Refining an antibody Fv against a bacterial nucleotidyltransferase domain protein

The target, a bacterial polymerase beta nucleotidyltransferase domain-containing protein, is represented by this sequence: MISDTEREAIIQCARKFGASRVYLFGSCTQKERGYHDIDIAVEGIPPHRFFKFYAEVMRQLNQPVDVIDLSEQNPLAQLVKERGIVIYG

The binder starts as this antibody Fv: VH: EVQLVESGGGLVRPGRSLRLSCTVSGFTFSLYRMSWVRQAPGKGLEWISFIRPTALGGTKEYAASVKGRFTISRDDSKNIAYLQMNSLKTEDTAVYYCTRDQTGSGSPHSPALMDVWGQGTTVTVSS VL: DIQMTQSPSSLSASVGDRVTITCRTSQDIDYLTAWYQQKPGKAPKLLIFDKEYLMTGVPSRFSGSGSGTVFTLTISSLQPEDFAAYYCQQDNGLLFTFGQGTRLEIK

A model of the two together, with the target as the first chain:
């Protein structure tokens, strides 16, 4: 599981960019130690702002991060929602 | 950790075919667009093709230099992307890299970064 | 059809120098531009995306800027590990274009 500091940074970025929901998924959702990547998925950010959001999350987190842009009608969202944890929204 | 491993390169004669594979691990492959990029000896990078996520229609694009001869595909259940190269020419001699493309998933026209690259596999087309 | 011209095609410099590599496009683009570094025998590595944002782990001596048709990569104080090939790239959502590359060599 990601640290409280990391989680708060992601939430602050989500608020700044107007995200409607953020999911955490992948190995960082497990309690195990030693994960190297943070996988998040975000809904509600306009496409022209997505890479700015990605850059800000990357800057706040001093670890590798993958960010997937979703919409509520995006078929990829179902896969993420089945295995992810909502951390914002 | 995110990894891409290309395989299937080799020496072939002009007019023959090869299939390259890109085996991926460490990320949810089905969510990502994948590209192939090649580099001829001593030359720069040339994008070849990409394939979008299957849930977004699995649509494909090709550079003009390979359109009609190369086919990109993916098997999400195996975490493999493929490049089928038919009617090979000597000018197809290159190192072939696969890439993971970081895109916004809400639009088929979203721009992308090639944020992870494989090590490459070498294709030599010679008589 | 968008063309990219990267300059210079090669550059000799010394450790500690400041260098600038320029990429020009044939059309004004508001889309993503990126810079890649490639060392001999290795795969390219993404350095900078969306004109100015550094990938995690890229040293702060690298910076990017640009608008309209001109984009630059600057290395403020060259280190020995920076001698490599550099490529600009743009993506308009349909087709991708790389610049022809800049080979940065030690003087």

Binder residues carry the prefix H: or L: for the heavy or light chain, target residues have none, and numbering is sequential along each chain. All structures here are computer models, and every outcome is predicted from them rather than measured.

The site has two hydrophobic patches. The first two heavy-chain loops cover F25, I68, P75, L76 and V80, while the light chain and CDR-H3 meet a helical face bearing F51, Y54, A55 and M58. CDR-H3 also reaches the strand from D66 to D69. Each variant is made from the best design so far, called the template, and compared with it.

H:G26 in CDR-H1 only grazes D37, so what does H:G26A do? Predicted binding is essentially unchanged, and the template stays. The alanine makes no lasting contact, suggesting that this position contributes little.

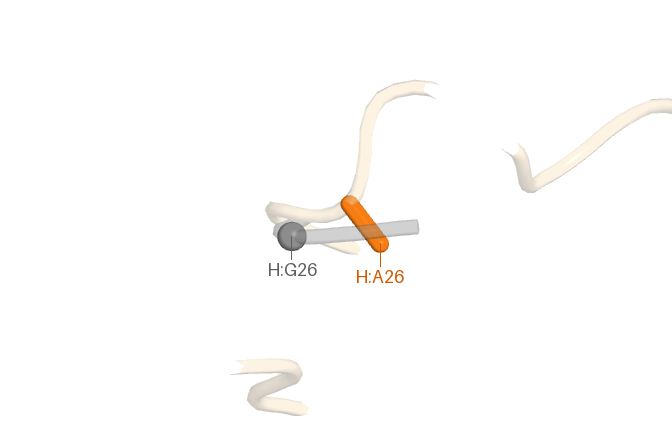
H:G26A has no target residue near enough to draw; close-ups show old side chains in gray, new ones in orange and target residues in blue. Here and below, any dashes link polar atoms that lie close in one sampled model; some don't hold up in repeat predictions, and the text doesn't count them.

H:P53 and H:L56 in CDR-H2 both rest against L76. How do H:P53W and H:L56Y fare together? The variant underperforms in silico and cannot be placed reliably on the target. Two aromatic rings may be too bulky here, or the loop may need its proline.

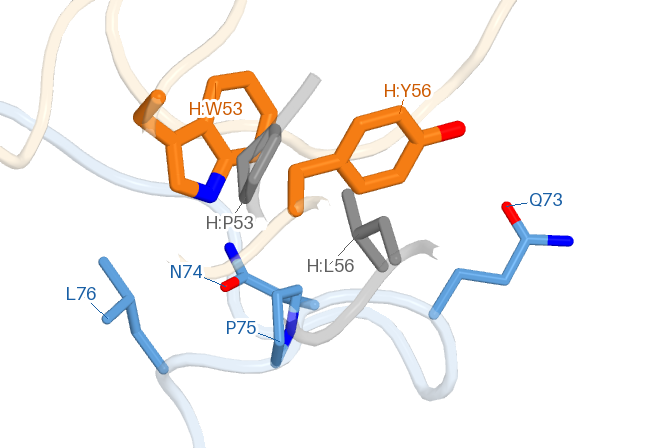
H:P53W and H:L56Y are shown with Q73, N74, P75 and L76.

What follows from pairing H:Y32N, at a CDR-H1 contact with I68, and H:P111Q, where CDR-H3 skims F51? Predicted binding is reduced. No dependable pose emerges, so lost aromatic packing against I68 is only a possible cause, and either substitution could be responsible.

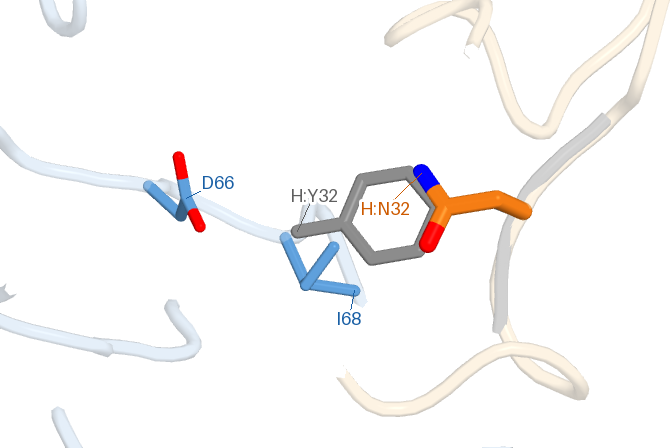
H:Y32N appears beside D66 and I68, with the variant laid onto the earlier design's pose.

H:L31 in CDR-H1 nestles among F25, I68, L76 and V80. What is the effect of H:L31P? It is predicted to be harmful, and the binder's placement becomes uncertain. Proline probably cannot fill this patch as leucine does, and it may also distort the loop.

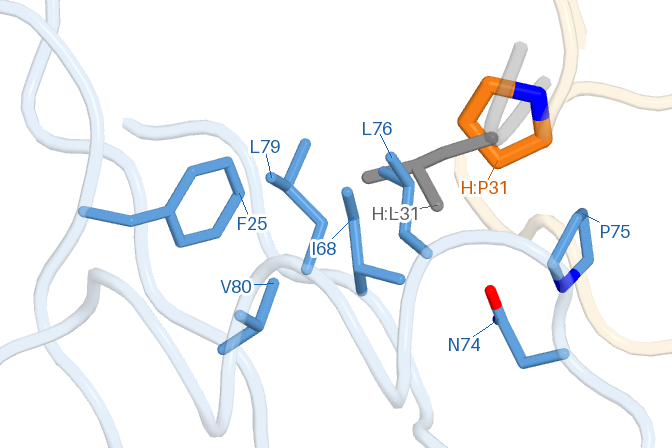
H:L31P is shown with F25, I68, L76, V80 and their neighbors.

L:T56 in CDR-L2 lies against M58. What happens with L:T56F? Predicted binding is greatly improved, and this variant becomes the template. The phenylalanine keeps the M58 contact and extends to the loop residues N62, Q63 and P64. Its broad nonpolar ring likely buries surface that threonine is too short to cover.

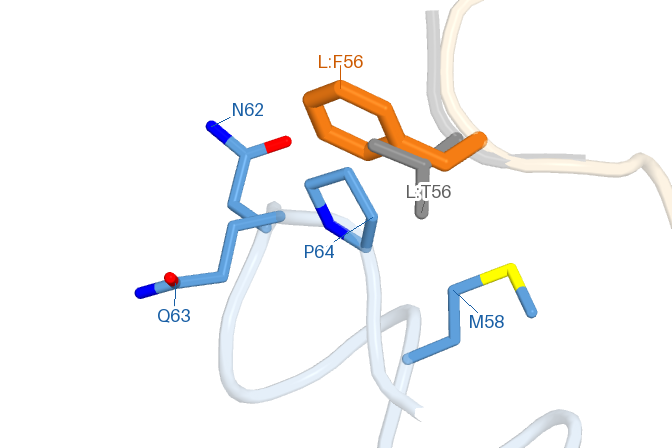
L:T56F is shown with M58, N62, Q63 and P64.

In the same loop, L:Y53 leans on K52 and A55. Does L:Y53L make a difference? It is predicted to be harmless but no better, and is not kept. Leucine touches both residues and F51, while L:F56 loses M58. A sizable aliphatic side chain can apparently stand in for the ring.

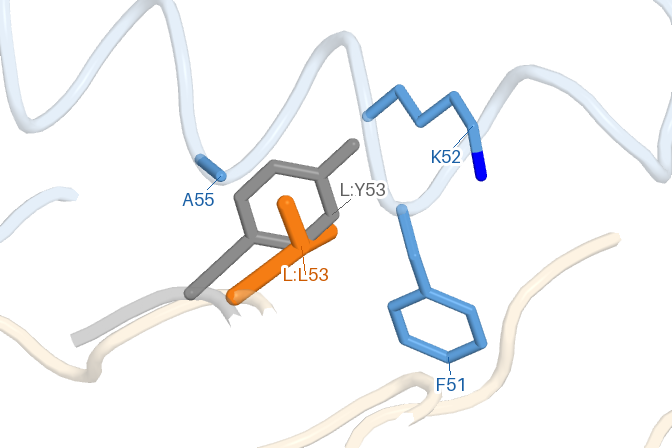
L:Y53L is drawn beside F51, K52 and A55.

H:S30 in CDR-H1 brushes L76 and L79, and L:D50 in CDR-L2 contacts F51. What comes of H:S30A with L:D50M? The pair is inferior by the score. The alanine still brushes L76 and the methionine meets F51, which gains H:P111 as a partner but loses L:L32. Disturbed packing around F51 may be the cost, though neither substitution is tested alone.

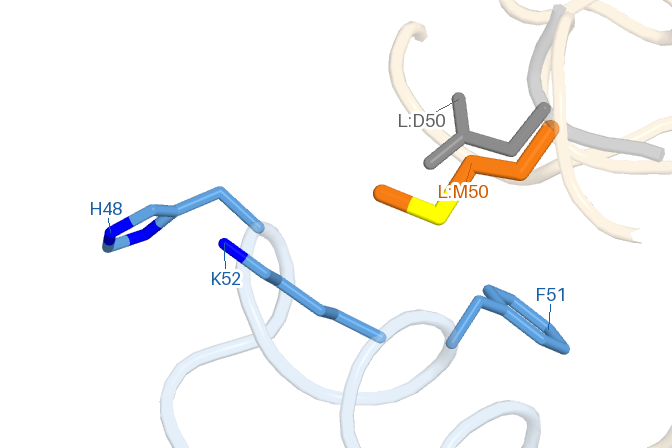
L:D50M is shown with H48, F51 and K52.

Within CDR-H3, H:S105 sits against D69 and H:L113 against F51. How does the design respond to H:S105G and H:L113D? It outperforms the template in silico, and both substitutions are carried forward. The new residues make only glancing contacts, glycine with L76 and aspartate with F51. Elsewhere, H:T103 gains F50 and F51 and H:L31 gains V80, while H:A55 loses L76 and L:M55 loses M58. The benefit may come from the loop settling differently, and cannot be assigned to either substitution.

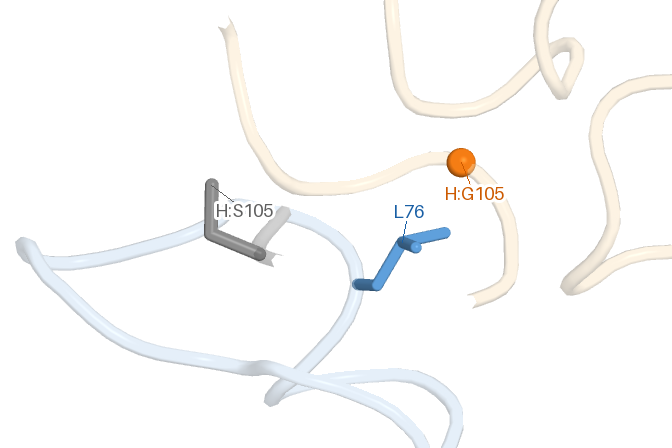
H:S105G appears near L76, with the old binder laid onto the new pose.

L:L32 in CDR-L1 and L:D50 both touch F51. What do L:L32R and L:D50M do together? Predicted binding is reduced. The methionine stays on F51, but the arginine finds no stable partner. Other residues pick up contacts with F50 and F51, while H:L31 loses V80, H:P53 loses L76 and H:T103 loses F51. Both variants containing L:D50M lose the leucine's contact with F51, which hints that it matters.

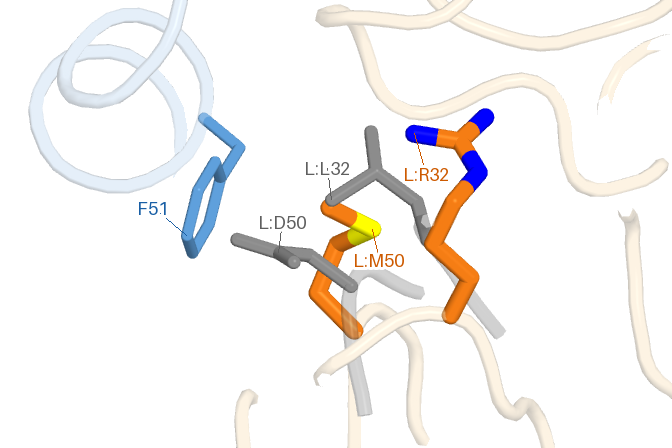
L:L32R and L:D50M are drawn with F51.

What if L:Y53, still against K52 and A55, undergoes the substitution L:Y53S? This variant underperforms in silico. Serine scarcely reaches A55, and new salt bridges from L:D50 and L:E52 to K52 do not make up the difference. Since leucine is tolerated here, the position seems to need enough bulk to cover the helix.

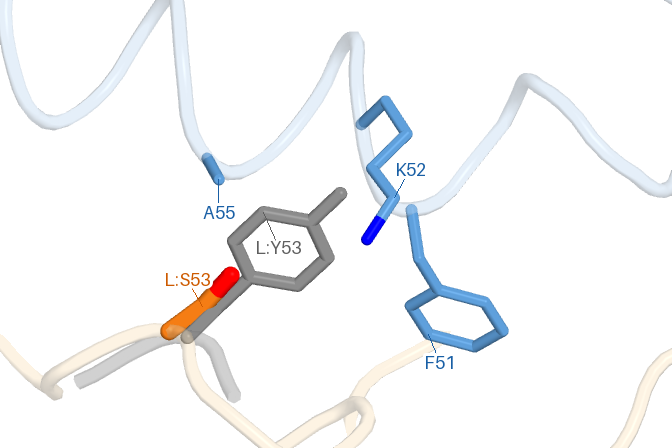
L:Y53S is shown with F51, K52 and A55.

L:F56 spans M58, N62, Q63 and P64. How does L:F56H compare? It is far inferior by the score. Histidine touches the same residues and even hydrogen-bonds to the N62 backbone, while L:M55 regains M58 and H:L56 loses L76. The contacts alone do not explain so large a drop. Since both threonine and histidine trail phenylalanine, the spot probably favors a large nonpolar group, and burying a polar ring may cost more than its hydrogen bond repays.

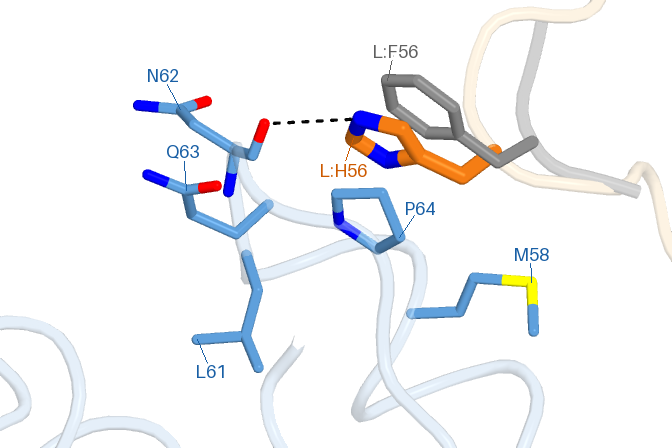
L:F56H is shown with M58, L61, N62, Q63 and P64.

H:T103 in CDR-H3 presses on F50 and F51. What does H:T103G bring? Predicted binding is improved, making this the new template. Glycine forms a backbone-to-backbone hydrogen bond with D69, and H:Q102 picks up F51. Removing the side chain plausibly lets the main chain approach the target strand.

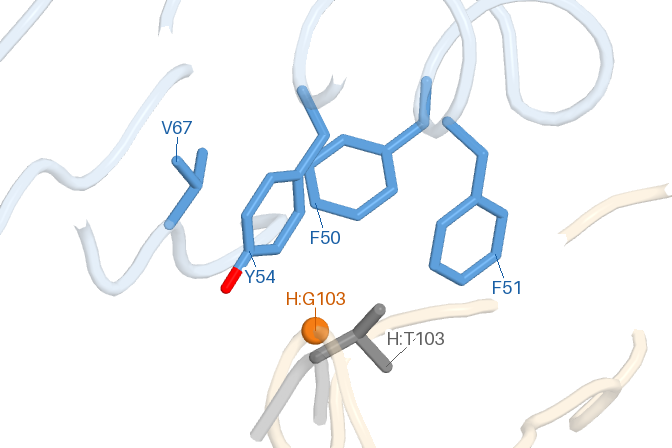
H:T103G is drawn with F50, F51, Y54 and V67.

H:S30 lies at the fringe of L76 and L79, and H:G104 in CDR-H3 just reaches I68. Where do H:S30T and H:G104S lead? Together they are predicted to be harmful. The light contacts persist and the threonine also grazes R83, but the hydrogen bond between H:G103 and D69 disappears. A serine next door may alter the backbone's shape, although its effect is not isolated.

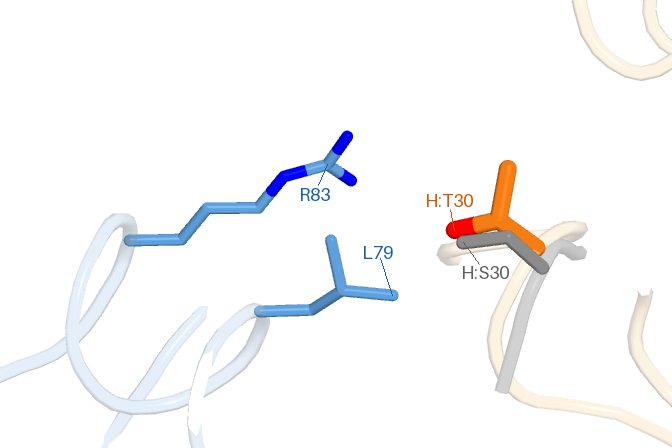
H:S30T is shown with L79 and R83.

H:P111 has only a faint contact with F51, so what does H:P111R change? Predicted binding is sharply reduced. Arginine lies against F51 and Y54 and hydrogen-bonds to the latter, and further hydrogen bonds appear elsewhere. However, H:Y32 stops packing against I68, as does H:Q102 against F51 and Y54. The proline may hold the loop in a shape that supports this packing, which would also fit the earlier variant containing H:P111Q.

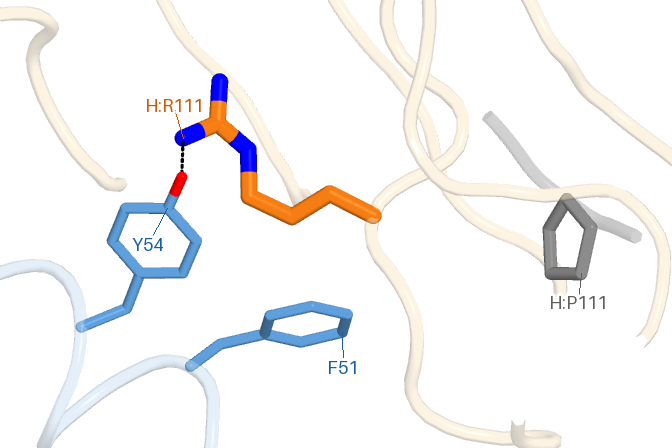
H:P111R appears with F51 and Y54, with the old binder laid onto the new pose.

H:G103 bonds to D69 through its backbone. What is the result of H:G103Q? The variant underperforms badly in silico. Glutamine touches I68, but the backbone bond is gone. With threonine also trailing glycine, a side chain here seems to hinder close approach to the strand.

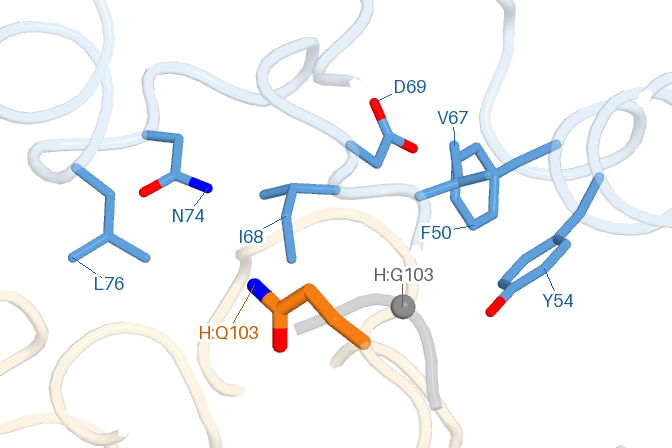
H:G103Q is shown with target residues including F50, Y54, V67, I68 and D69.

H:G104 skims I68, while L:Y53 now covers F51, K52 and A55. How does H:G104S fare alongside L:Y53F? The combination is inferior by the score and is dropped. The serine has no consistent contact, the phenylalanine keeps K52 and A55 but not F51, and L:D50 gains a salt bridge to K52. Both variants containing H:G104S underperform, which casts suspicion on it without proving it responsible.

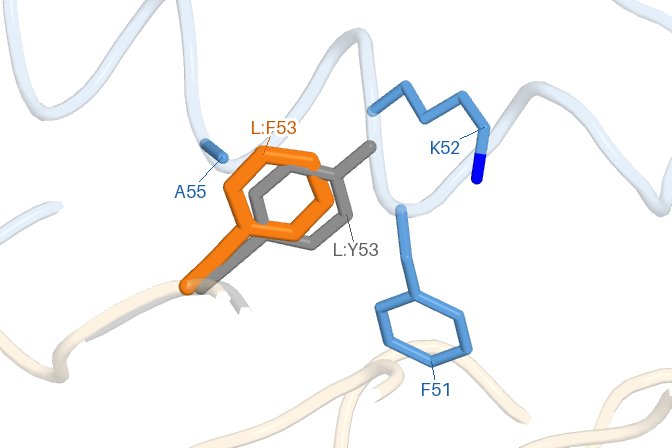
L:Y53F is drawn with F51, K52 and A55.

The best design overall carries L:T56F, H:S105G, H:L113D and H:T103G. Its predicted binding is greatly improved over the start, and its interface is modeled with moderate confidence.

Its sequence is: VH: EVQLVESGGGLVRPGRSLRLSCTVSGFTFSLYRMSWVRQAPGKGLEWISFIRPTALGGTKEYAASVKGRFTISRDDSKNIAYLQMNSLKTEDTAVYYCTRDQGGGGSPHSPADMDVWGQGTTVTVSS VL: DIQMTQSPSSLSASVGDRVTITCRTSQDIDYLTAWYQQKPGKAPKLLIFDKEYLMFGVPSRFSGSGSGTVFTLTISSLQPEDFAAYYCQQDNGLLFTFGQGTRLEIK

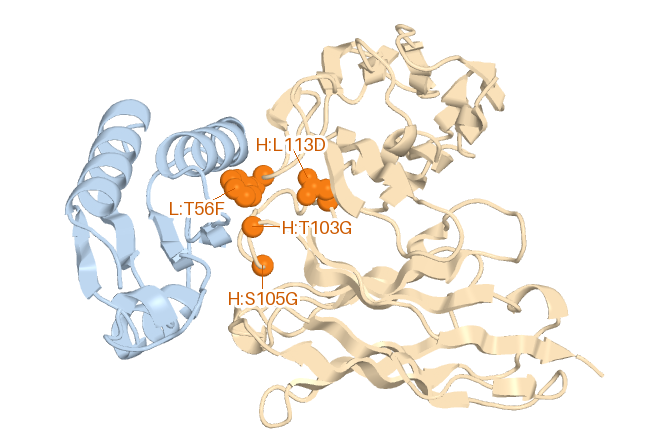
The final complex shows the target in pale blue and the binder in pale orange, with side chains that differ from the start as orange spheres.

Against this target, the predictions favor nonpolar coverage of both patches. That means leucine at H:31 among F25, I68, L76, L79 and V80, supported by H:Y32, H:P53 and H:L56. On the helical face it means L:L32, L:F49 and a bulky residue such as tyrosine or leucine at L:53. The clearest preference is for phenylalanine at L:56, reaching from M58 to P64.

In CDR-H3, where H:R100 forms a salt bridge with D66 and H:Q102 contacts F51 and Y54, the predictions favor glycine at H:103 for backbone pairing with D69, proline at H:111, H:G105 together with H:D113, and probably glycine at H:104. They argue against proline at H:31, paired aromatics at H:53 and H:56, serine at L:53, histidine at L:56, and trading hydrophobic packing for extra side-chain hydrogen bonds or salt bridges.